# Reading a minibinder interface, one side chain at a time

Our target was an SRPBCC domain-containing protein from Actinomycetota.

Target sequence: MSEAVVIEAVRKTITVDCAVEEAFRVFTTDAISWWPIDTHSIHGTEVREIVFEERQGGDFYEVAAGGERGHWGTIIAWEPPGRLVLGWNILKQEAIGTEVEVRFTPEGDGTRVELEHRGWETLAEGAAAKRDDYDTGWDHVLRFYERRLEA

Starting minibinder: QRVLHSFSIRRRKSDKSIVILARIDGKSKAVPYEENKELLEKDPARLFKIIKENGVVVDEEDYFSIGYYQFLEDQ

Here is the predicted structure of the unmutated complex.
Amino acid sequence: MSEAVVIEAVRKTITVDCAVEEAFRVFTTDAISWWPIDTHSIHGTEVREIVFEERQGGDFYEVAAGGERGHWGTIIAWEPPGRLVLGWNILKQEAIGTEVEVRFTPEGDGTRVELEHRGWETLAEGAAAKRDDYDTGWDHVLRFYERRLEA
Amino acid sequence: QRVLHSFSIRRRKSDKSIVILARIDGKSKAVPYEENKELLEKDPARLFKIIKENGVVVDEEDYFSIGYYQFLEDQ
């Protein structure tokens, strides 16, 4: 029996000034309009689409100008407008990986968006460092999401 | 017995080049993504050996983290 190492999930909470349906749509359908593709994608500035196949078991990926795909993950749960869960693995394979859960809850006239990236204990050596990279990375990515919704 | 390995896909901050990186013996070693991306899917065990033997030691802080991939290898 291996000794368990507890690695805290990455947790982010933001509030946006729109209804839950719009918050969910912009996060998913309109992801290409805000995701920082120049730094946080496989194909960089060549990315033209970010696709969520809207079902449990669907793929989550980028598409470049020439049609080449870059896989980001798998949809574990698709429950619009309130919740999605993504298996975060850049390649399609049955491997142990992490999960990103995003919840959208009405809060006043706006929406509370809660992101949790968990399961770091399932990773190989360096899991805590990867968790910390994503902690910073989600701060960066979510600022673009917030900015998009301010427009 | 199965061994879990992990690769990281990273983009260099200075020139935007993309690499495949693995942490091996306390060091981060990288190879170019474009030349090795097919092995990542088709033969990750061979790719891991290539990175171990031929990878360039890098500082992970010089890169944006894009994603990662894990695979189980029979020993």
């Amino acid at each position: 029996m291996s000794e368990a190492v507890v690695i805290e999930a990455v947790r982010k909470t933001i509030t946006v000034d729109c209804a839950v349906e719009e918050a969910f749509r912009v996060f998913t359908t309109d992801a290409i309009s805000w995701w920082p593709i120049d730094t946080h994608s496989i194909h960089g500035t060549e990315v033209r689409e970010i696709v969520f196949e809207e079902r449990q078991g669907g793929d989550f990926y980028e598409v470049a100008a020439g049609g080449e795909r870059g896989h980001w993950g798998t949809i574990i749960a698709w429950e619009p407008p309130g919740r999605l869960v993504l298996g975060w693995n850049i390649l399609k394979q049955e491997a142990i990986g992490t999960e990103v859960e995003v919840r959208f809850t009405p809060e006043g006239d706006g929406t509370r968006v809660e992101l949790e990236h968990r399961g770091w204990e399932t990773l190989a050596e360096g899991a805590a460092a990867k968790r910390d990279d994503y902690d910073t990375g989600w701060d960066h990515v979510l600022r673009f999401y917030e900015r998009r919704l301010e427009a | 017995q199965r061994v879990l390995h992990s690769f990281s896909i990273r983009r260099r901050k200075s020139d935007k080049s993309i690499v495949i990186l693995a942490r091996i013996d306390g060091k981060s070693k990288a190879v170019p993504y474009e030349e090795n991306k097919e092995l990542l899917e088709k033969d990750p065990a061979r790719l891991f050996k290539i990175i171990k033997e031929n990878g360039v030691v890098v500082d992970e802080e010089d890169y944006f983290s894009i994603g990662y991939y894990q695979f189980l290898e029979d020993q």

Every structure and outcome here came from a computational prediction, and none was checked by experiment.

## The binder's strand 4 and the loop before it

Trial 1 made two mutations in strand 4, G67Y/F71Y. Gly67 had only grazed the target's Ile90 and Tyr134, and Phe71 had brushed its Gln93. The variant ranked far worse than the start, our running best. It had no reliable position on the target. Perhaps a tyrosine could not fit where glycine had been, but neither mutation was tried alone.

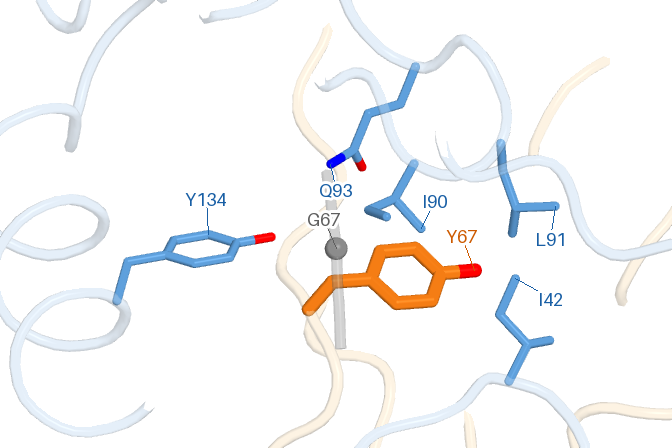
G67Y near target Ile90, Leu91 and Tyr134, with the old side chain gray, the new one orange and target residues blue. The close-ups each come from a single predicted structure, whose polar contacts are dashed; the description keeps to bonds found in a majority of the models.

Trial 2, E60M, replaced a loop glutamate that had no lasting contact with the target. The predicted effect was strongly negative. The binder's placement became uncertain, a result that the contacts did not explain.

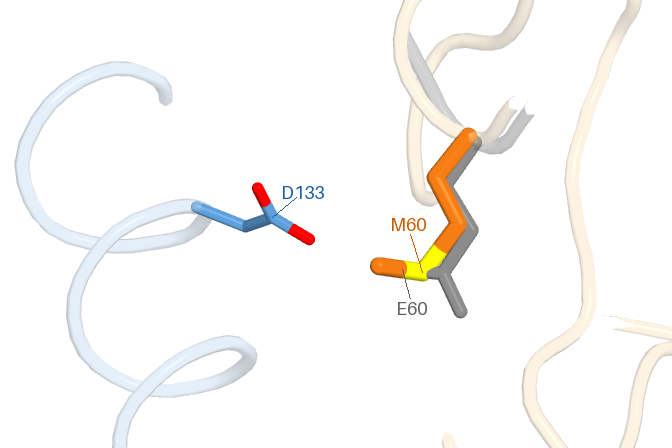
E60M and target Asp133, with the variant overlaid on the earlier pose.

In trial 3 we returned to strand 4 with Y69K. Tyr69 had rested against the target's Ile90, Leu91 and Gln93, and hydrogen-bonded to that glutamine. This design ranked far lower, with no dependable binding geometry. That largely nonpolar patch probably suited a broad aromatic ring, for which a flexible, charged lysine was a poor substitute.

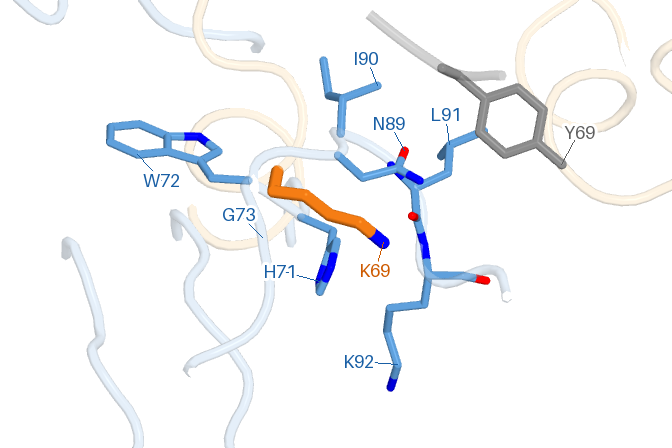
Y69K overlaid on the earlier pose, near target Asn89, Ile90 and Leu91.

Trial 4 stayed on this strand with S65Q/I66Y. Ser65 had lightly touched the target's His40, Asp133 and Tyr134, while Ile66 had leaned on its Ser41. Together the mutations were predicted to be very harmful. No convincing complex emerged. Both side chains grew, so crowding was plausible, though either could have been responsible.

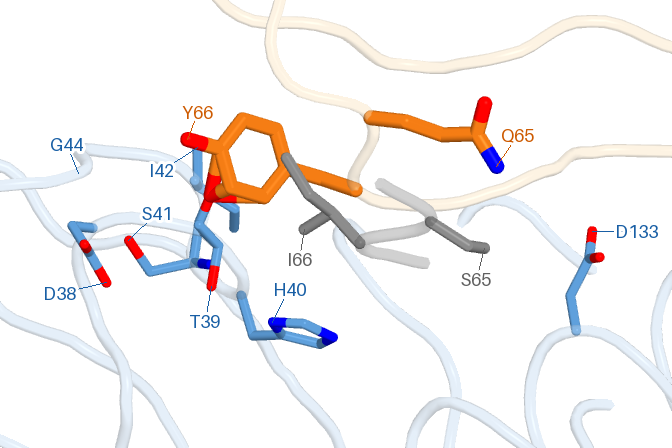
S65Q/I66Y beside target His40, Ser41 and Asp133.

## The binder's strand 1 and helix 1

Trial 5 took us to strand 1 with R11S. Arg11 had lain against the target's Thr39 and hydrogen-bonded to the backbone of Ser41 and Ile42 in the same loop. Serine ranked worse, and the binder could not be placed with confidence. Arginine carries its hydrogen-bond donors at the end of a long chain, and serine was presumably too short to reach the loop.

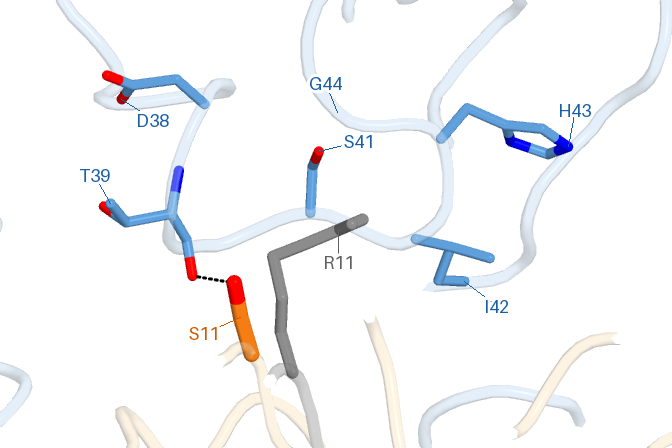
R11S beside target Thr39, Ser41 and Ile42.

Trial 6, R11Y, exchanged the same loop-binding arginine for an aromatic residue. This mutation was predicted to impair binding severely. Again there was no trustworthy pose. Size alone was apparently insufficient, since a rigid ring with a hydroxyl offers neither the flexibility nor the donor group of arginine.

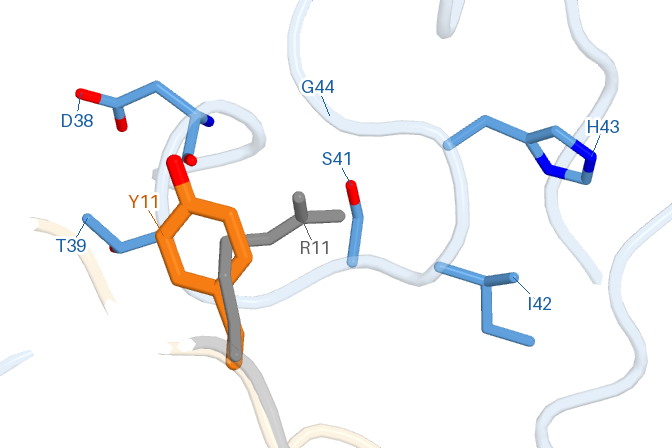
R11Y overlaid on the earlier pose, near target Thr39, Ser41 and Ile42.

Earlier in strand 1, trial 7 made S6N, where the serine had hydrogen-bonded to the target's Lys130. The mutation was predicted to be harmless but brought no gain, so it was not kept. Asn6 only skimmed the target's Leu123, Ala124, Glu125 and Lys130. The binder's Leu4 also lost its packing against Leu123, and its Arg10 came near the similarly charged Lys130. The serine's hydrogen bond therefore seemed dispensable.

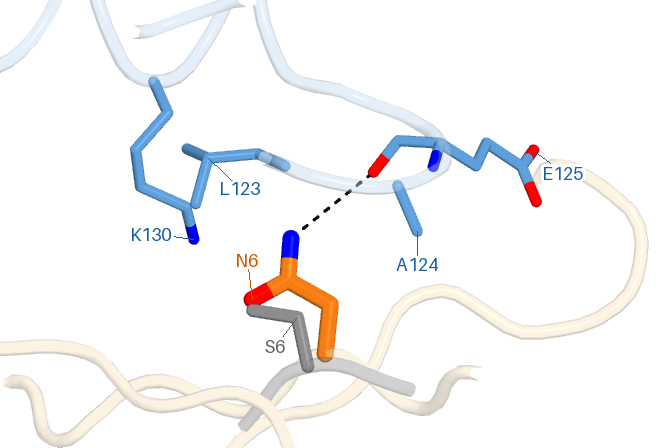
S6N near target Leu123, Ala124, Glu125 and Lys130.

Trial 8 combined R11N/E41Y. Arg11 had held the target loop around Ser41, and Glu41, in binder helix 1, had rested on the target's Leu91. The pair ranked far lower and left the binding mode unresolved. Losing the arginine's reach was a likely contributor, and the effect of Tyr41 could not be separated from it.

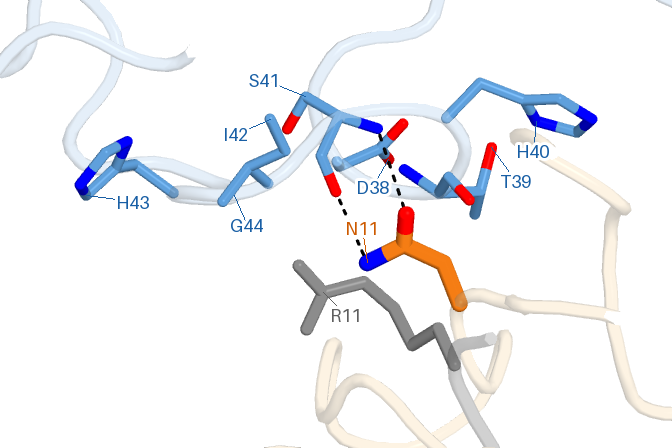
R11N beside the target loop from Asp38 to Gly44.

In trial 9 the mutations were L40M/E60F. Leu40, also in helix 1, had packed against the target's Leu91, whereas Glu60 had no steady partner on the target. A large negative effect was predicted, with no clear docking position. Altered packing on Leu91 might have mattered, but so might the loss of Glu60, as trial 2 suggested.

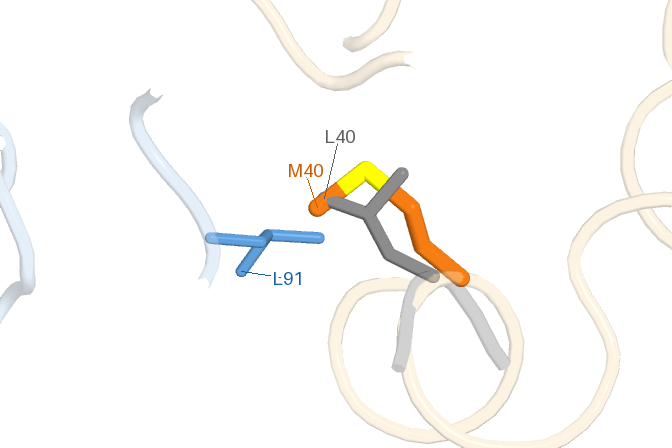
L40M and target Leu91, with the variant overlaid on the earlier pose.

Trial 10, R11Y/Y69E, changed both the arginine at the target's Ser41 loop and the tyrosine on its Ile90, Leu91 and Gln93. It ranked far worse than the running best. The complex was again poorly defined. R11Y had been very harmful by itself, so we learned little about Glu69, although a carboxylate is generally a poor partner for nonpolar side chains.

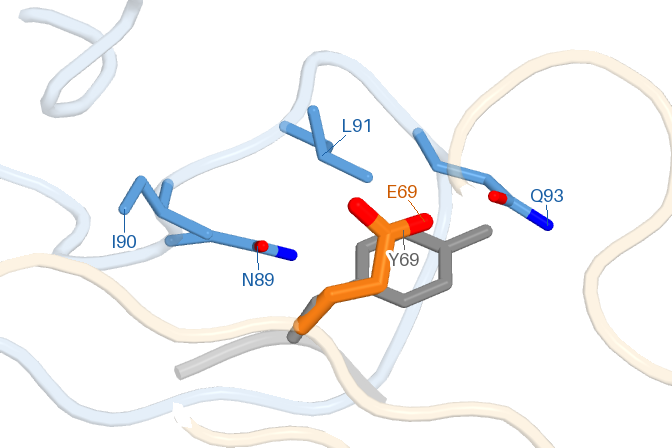
Y69E overlaid on the earlier pose, near target Ile90, Leu91 and Gln93.

Trial 11 made L40Q alone, at the helix 1 leucine that lay against the target's Leu91. Glutamine was predicted to impair binding greatly, and the start remained the running best. The variant found no reliable pose. A polar amide probably could not replace the hydrophobic fit of leucine against leucine.

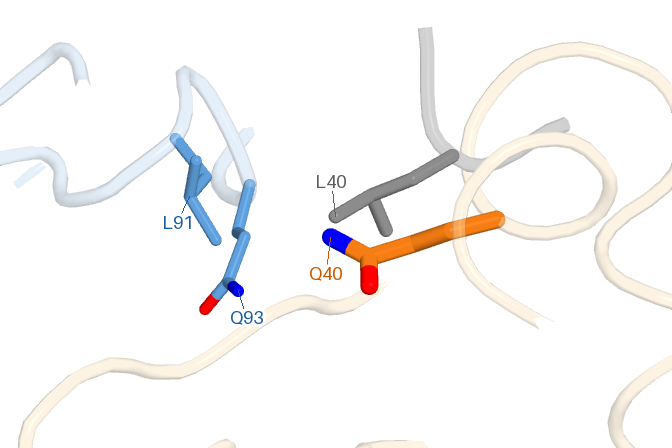
L40Q beside target Leu91 and Gln93.

## Outlying positions and the target's Leu91 patch

Trial 12 introduced H5R/F48L. His5, in strand 1, had just brushed the target's Ala124, and Phe48, in helix 2, had made no consistent target contact. This design ranked better and became the running best, carrying both mutations forward.

Arg5 still only brushed Ala124, and Leu48 gained no target partner. Elsewhere, the binder's Ile66 gained a backbone hydrogen bond to target Tyr134, its Glu41 stopped packing on target Leu91, and its Tyr68 lost a backbone-to-backbone hydrogen bond with target Ile90. The binder may have settled slightly differently, but the contacts gave no clear explanation, and neither mutation could be credited alone.

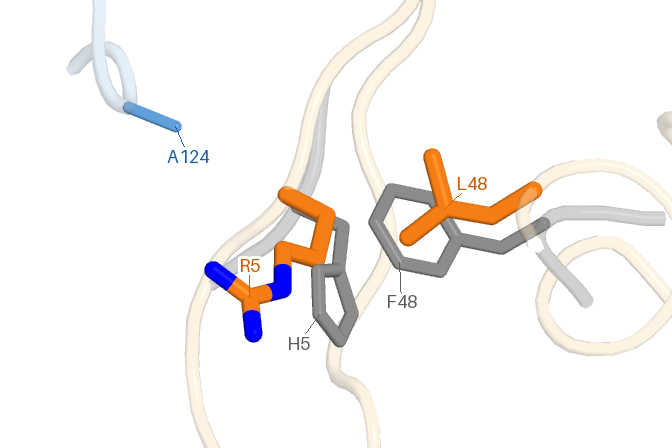
H5R/F48L shown with target Ala124.

Trial 13 added V57T/Y69L to that design. Val57 sat in a loop without lasting target contacts, while Tyr69 now packed against the target's Leu91 and Gln93. The predicted effect was strongly negative, and the binder's position became unreliable. Hydrophobicity alone may not have replaced the tyrosine ring, though V57T could also have contributed.

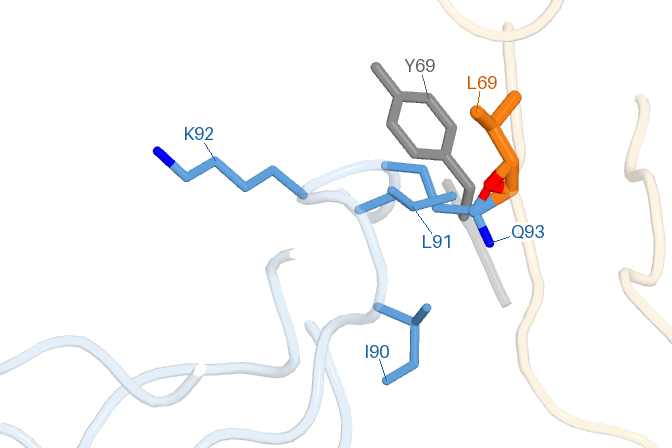
Y69L near target Ile90, Leu91 and Gln93.

Trial 14, N36T/E53N, changed a loop residue and a helix 2 residue, neither in steady contact with the target. The variant ranked about the same and was not kept. The new side chains found no target partners either, so these positions seemed tolerant of this polar exchange.

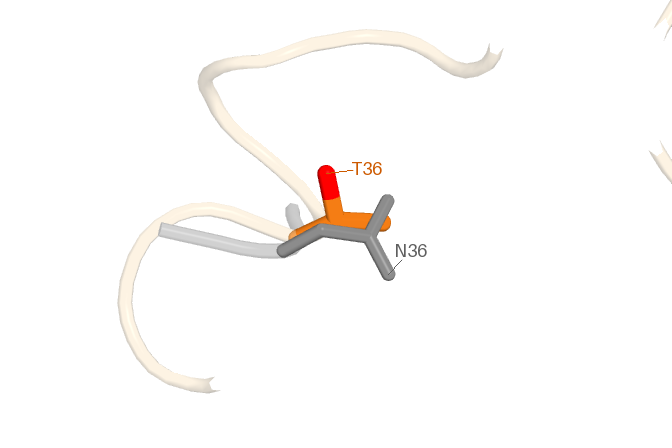
N36T, with no target residue close enough to be drawn.

Trial 15 revisited helix 1 with E41L. In the running best, Glu41 no longer touched the target consistently. Leucine was predicted to be helpful, and this variant became the running best. Leu41 made only glancing contact with the target's Leu91. Trading a charge for a nonpolar group beside that patch may have helped, but so light a contact was at most a partial explanation.

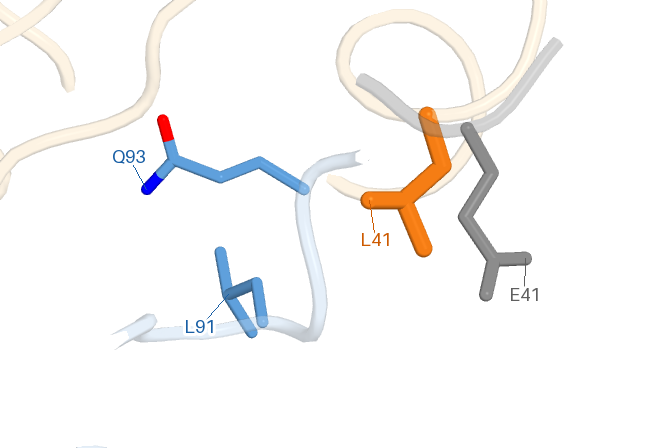
E41L beside target Leu91 and Gln93.

## The binder's strand 4, from position 65 to 72

Trial 16 made S65L, at a serine that by now packed against the target's Asp133. The design ranked higher and took over as the running best. Leu65 lay against both Asp133 and Tyr134, plausibly because its larger nonpolar side chain could cover part of the aromatic ring.

Other contacts shifted too. The binder's Ile9 packed on target Ile90, while its Arg23 formed a salt bridge and its Tyr68 a hydrogen bond with Asp133. In exchange, binder Ile66 lost its backbone hydrogen bond to Tyr134, and Tyr68 gave up a hydrogen bond to target Thr98 and packing against target Leu123. The gain may have reflected this whole rearrangement.

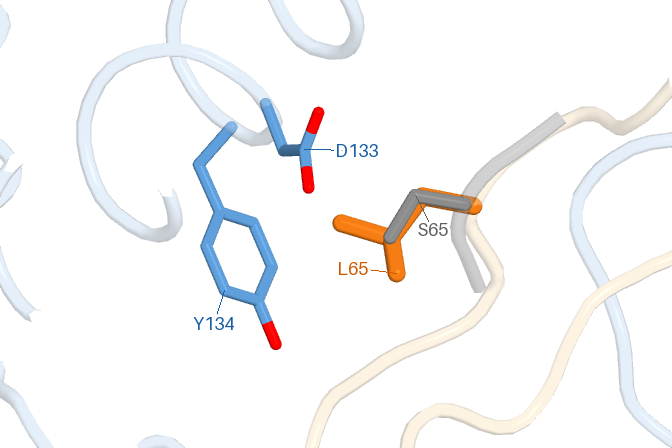
S65L beside target Asp133 and Tyr134.

Further along the strand, trial 17 made L72F, where the leucine had no regular target contact. The predicted effect was roughly neutral, and the running best stayed as it was. Phe72 rested on the target's Ala95 and formed a backbone hydrogen bond to its Glu94. Added contacts with this loop apparently brought little net benefit.

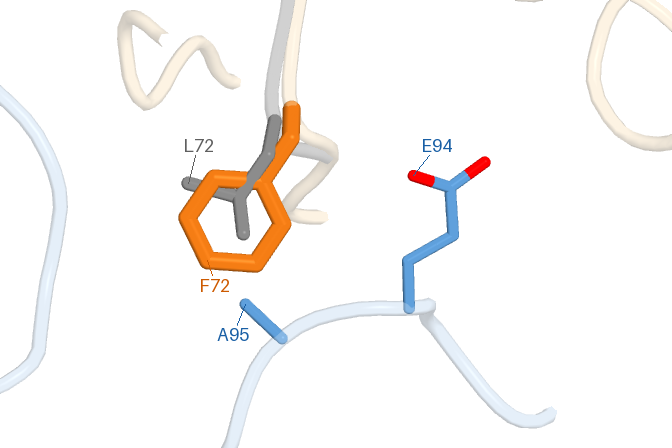
L72F near target Glu94 and Ala95.

Trial 18 was Y68K. Tyr68 had packed against the target's Lys130, Asp133 and Tyr134, with a hydrogen bond to Asp133 and a backbone hydrogen bond to Tyr134. Lysine was predicted to be very harmful and was not kept. No dependable complex remained. Although lysine might have paired with Asp133, it probably could not replace the ring's packing, and it may have been repelled by Lys130.

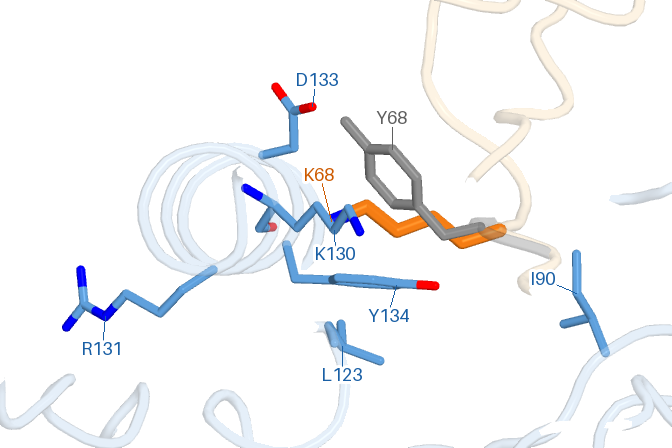
Y68K overlaid on the earlier pose, near target Lys130, Asp133 and Tyr134.

## The whole interface

The best design overall came from trial 16. It carried H5R/E41L/F48L/S65L, ranked far better than the start and had a confidently predicted interface.

Final minibinder: QRVLRSFSIRRRKSDKSIVILARIDGKSKAVPYEENKELLLKDPARLLKIIKENGVVVDEEDYFLIGYYQFLEDQ

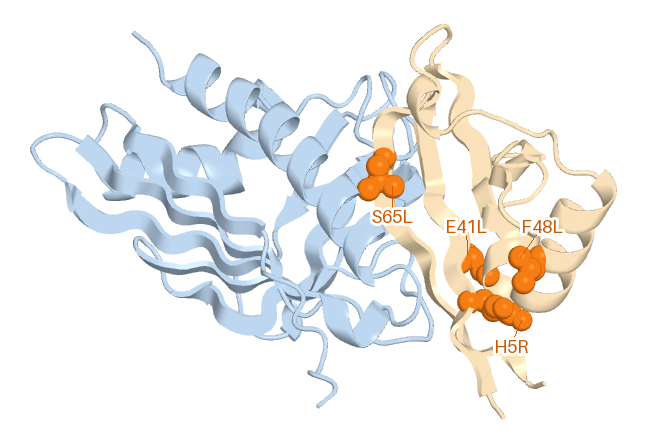
The final complex, with the target pale blue, the binder pale orange and the side chains of H5R/E41L/F48L/S65L as orange spheres.

So what did this target want from a binder? Along its loop from Thr39 to Ile42, the predictions favored the long hydrogen-bond donor at binder position 11, arginine. Around the target's Leu91, they favored the binder's nonpolar Leu40 and aromatic Tyr69, with leucine over glutamate at position 41. Against the target helix bearing Asp133 and Tyr134, they favored the binder's Leu65 and Tyr68.

The binder's Arg10 and Arg23 also formed salt bridges with target Asp133, its Lys37 paired with target Glu68, and its Phe64 packed on target Thr39, His40 and His140, though none of these was varied. Binder Arg5 and Leu48 were favored as a pair, while the mutations at positions 6, 36, 53 and 72 made little difference.

The predictions argued against replacing the binder's Arg11, putting lysine in place of Tyr68 or Tyr69, and making position 40 polar. Less certainly, they argued against added bulk at positions 66 and 67. They also favored keeping Glu60, a reminder that a residue without an obvious partner on the target was not necessarily free to change.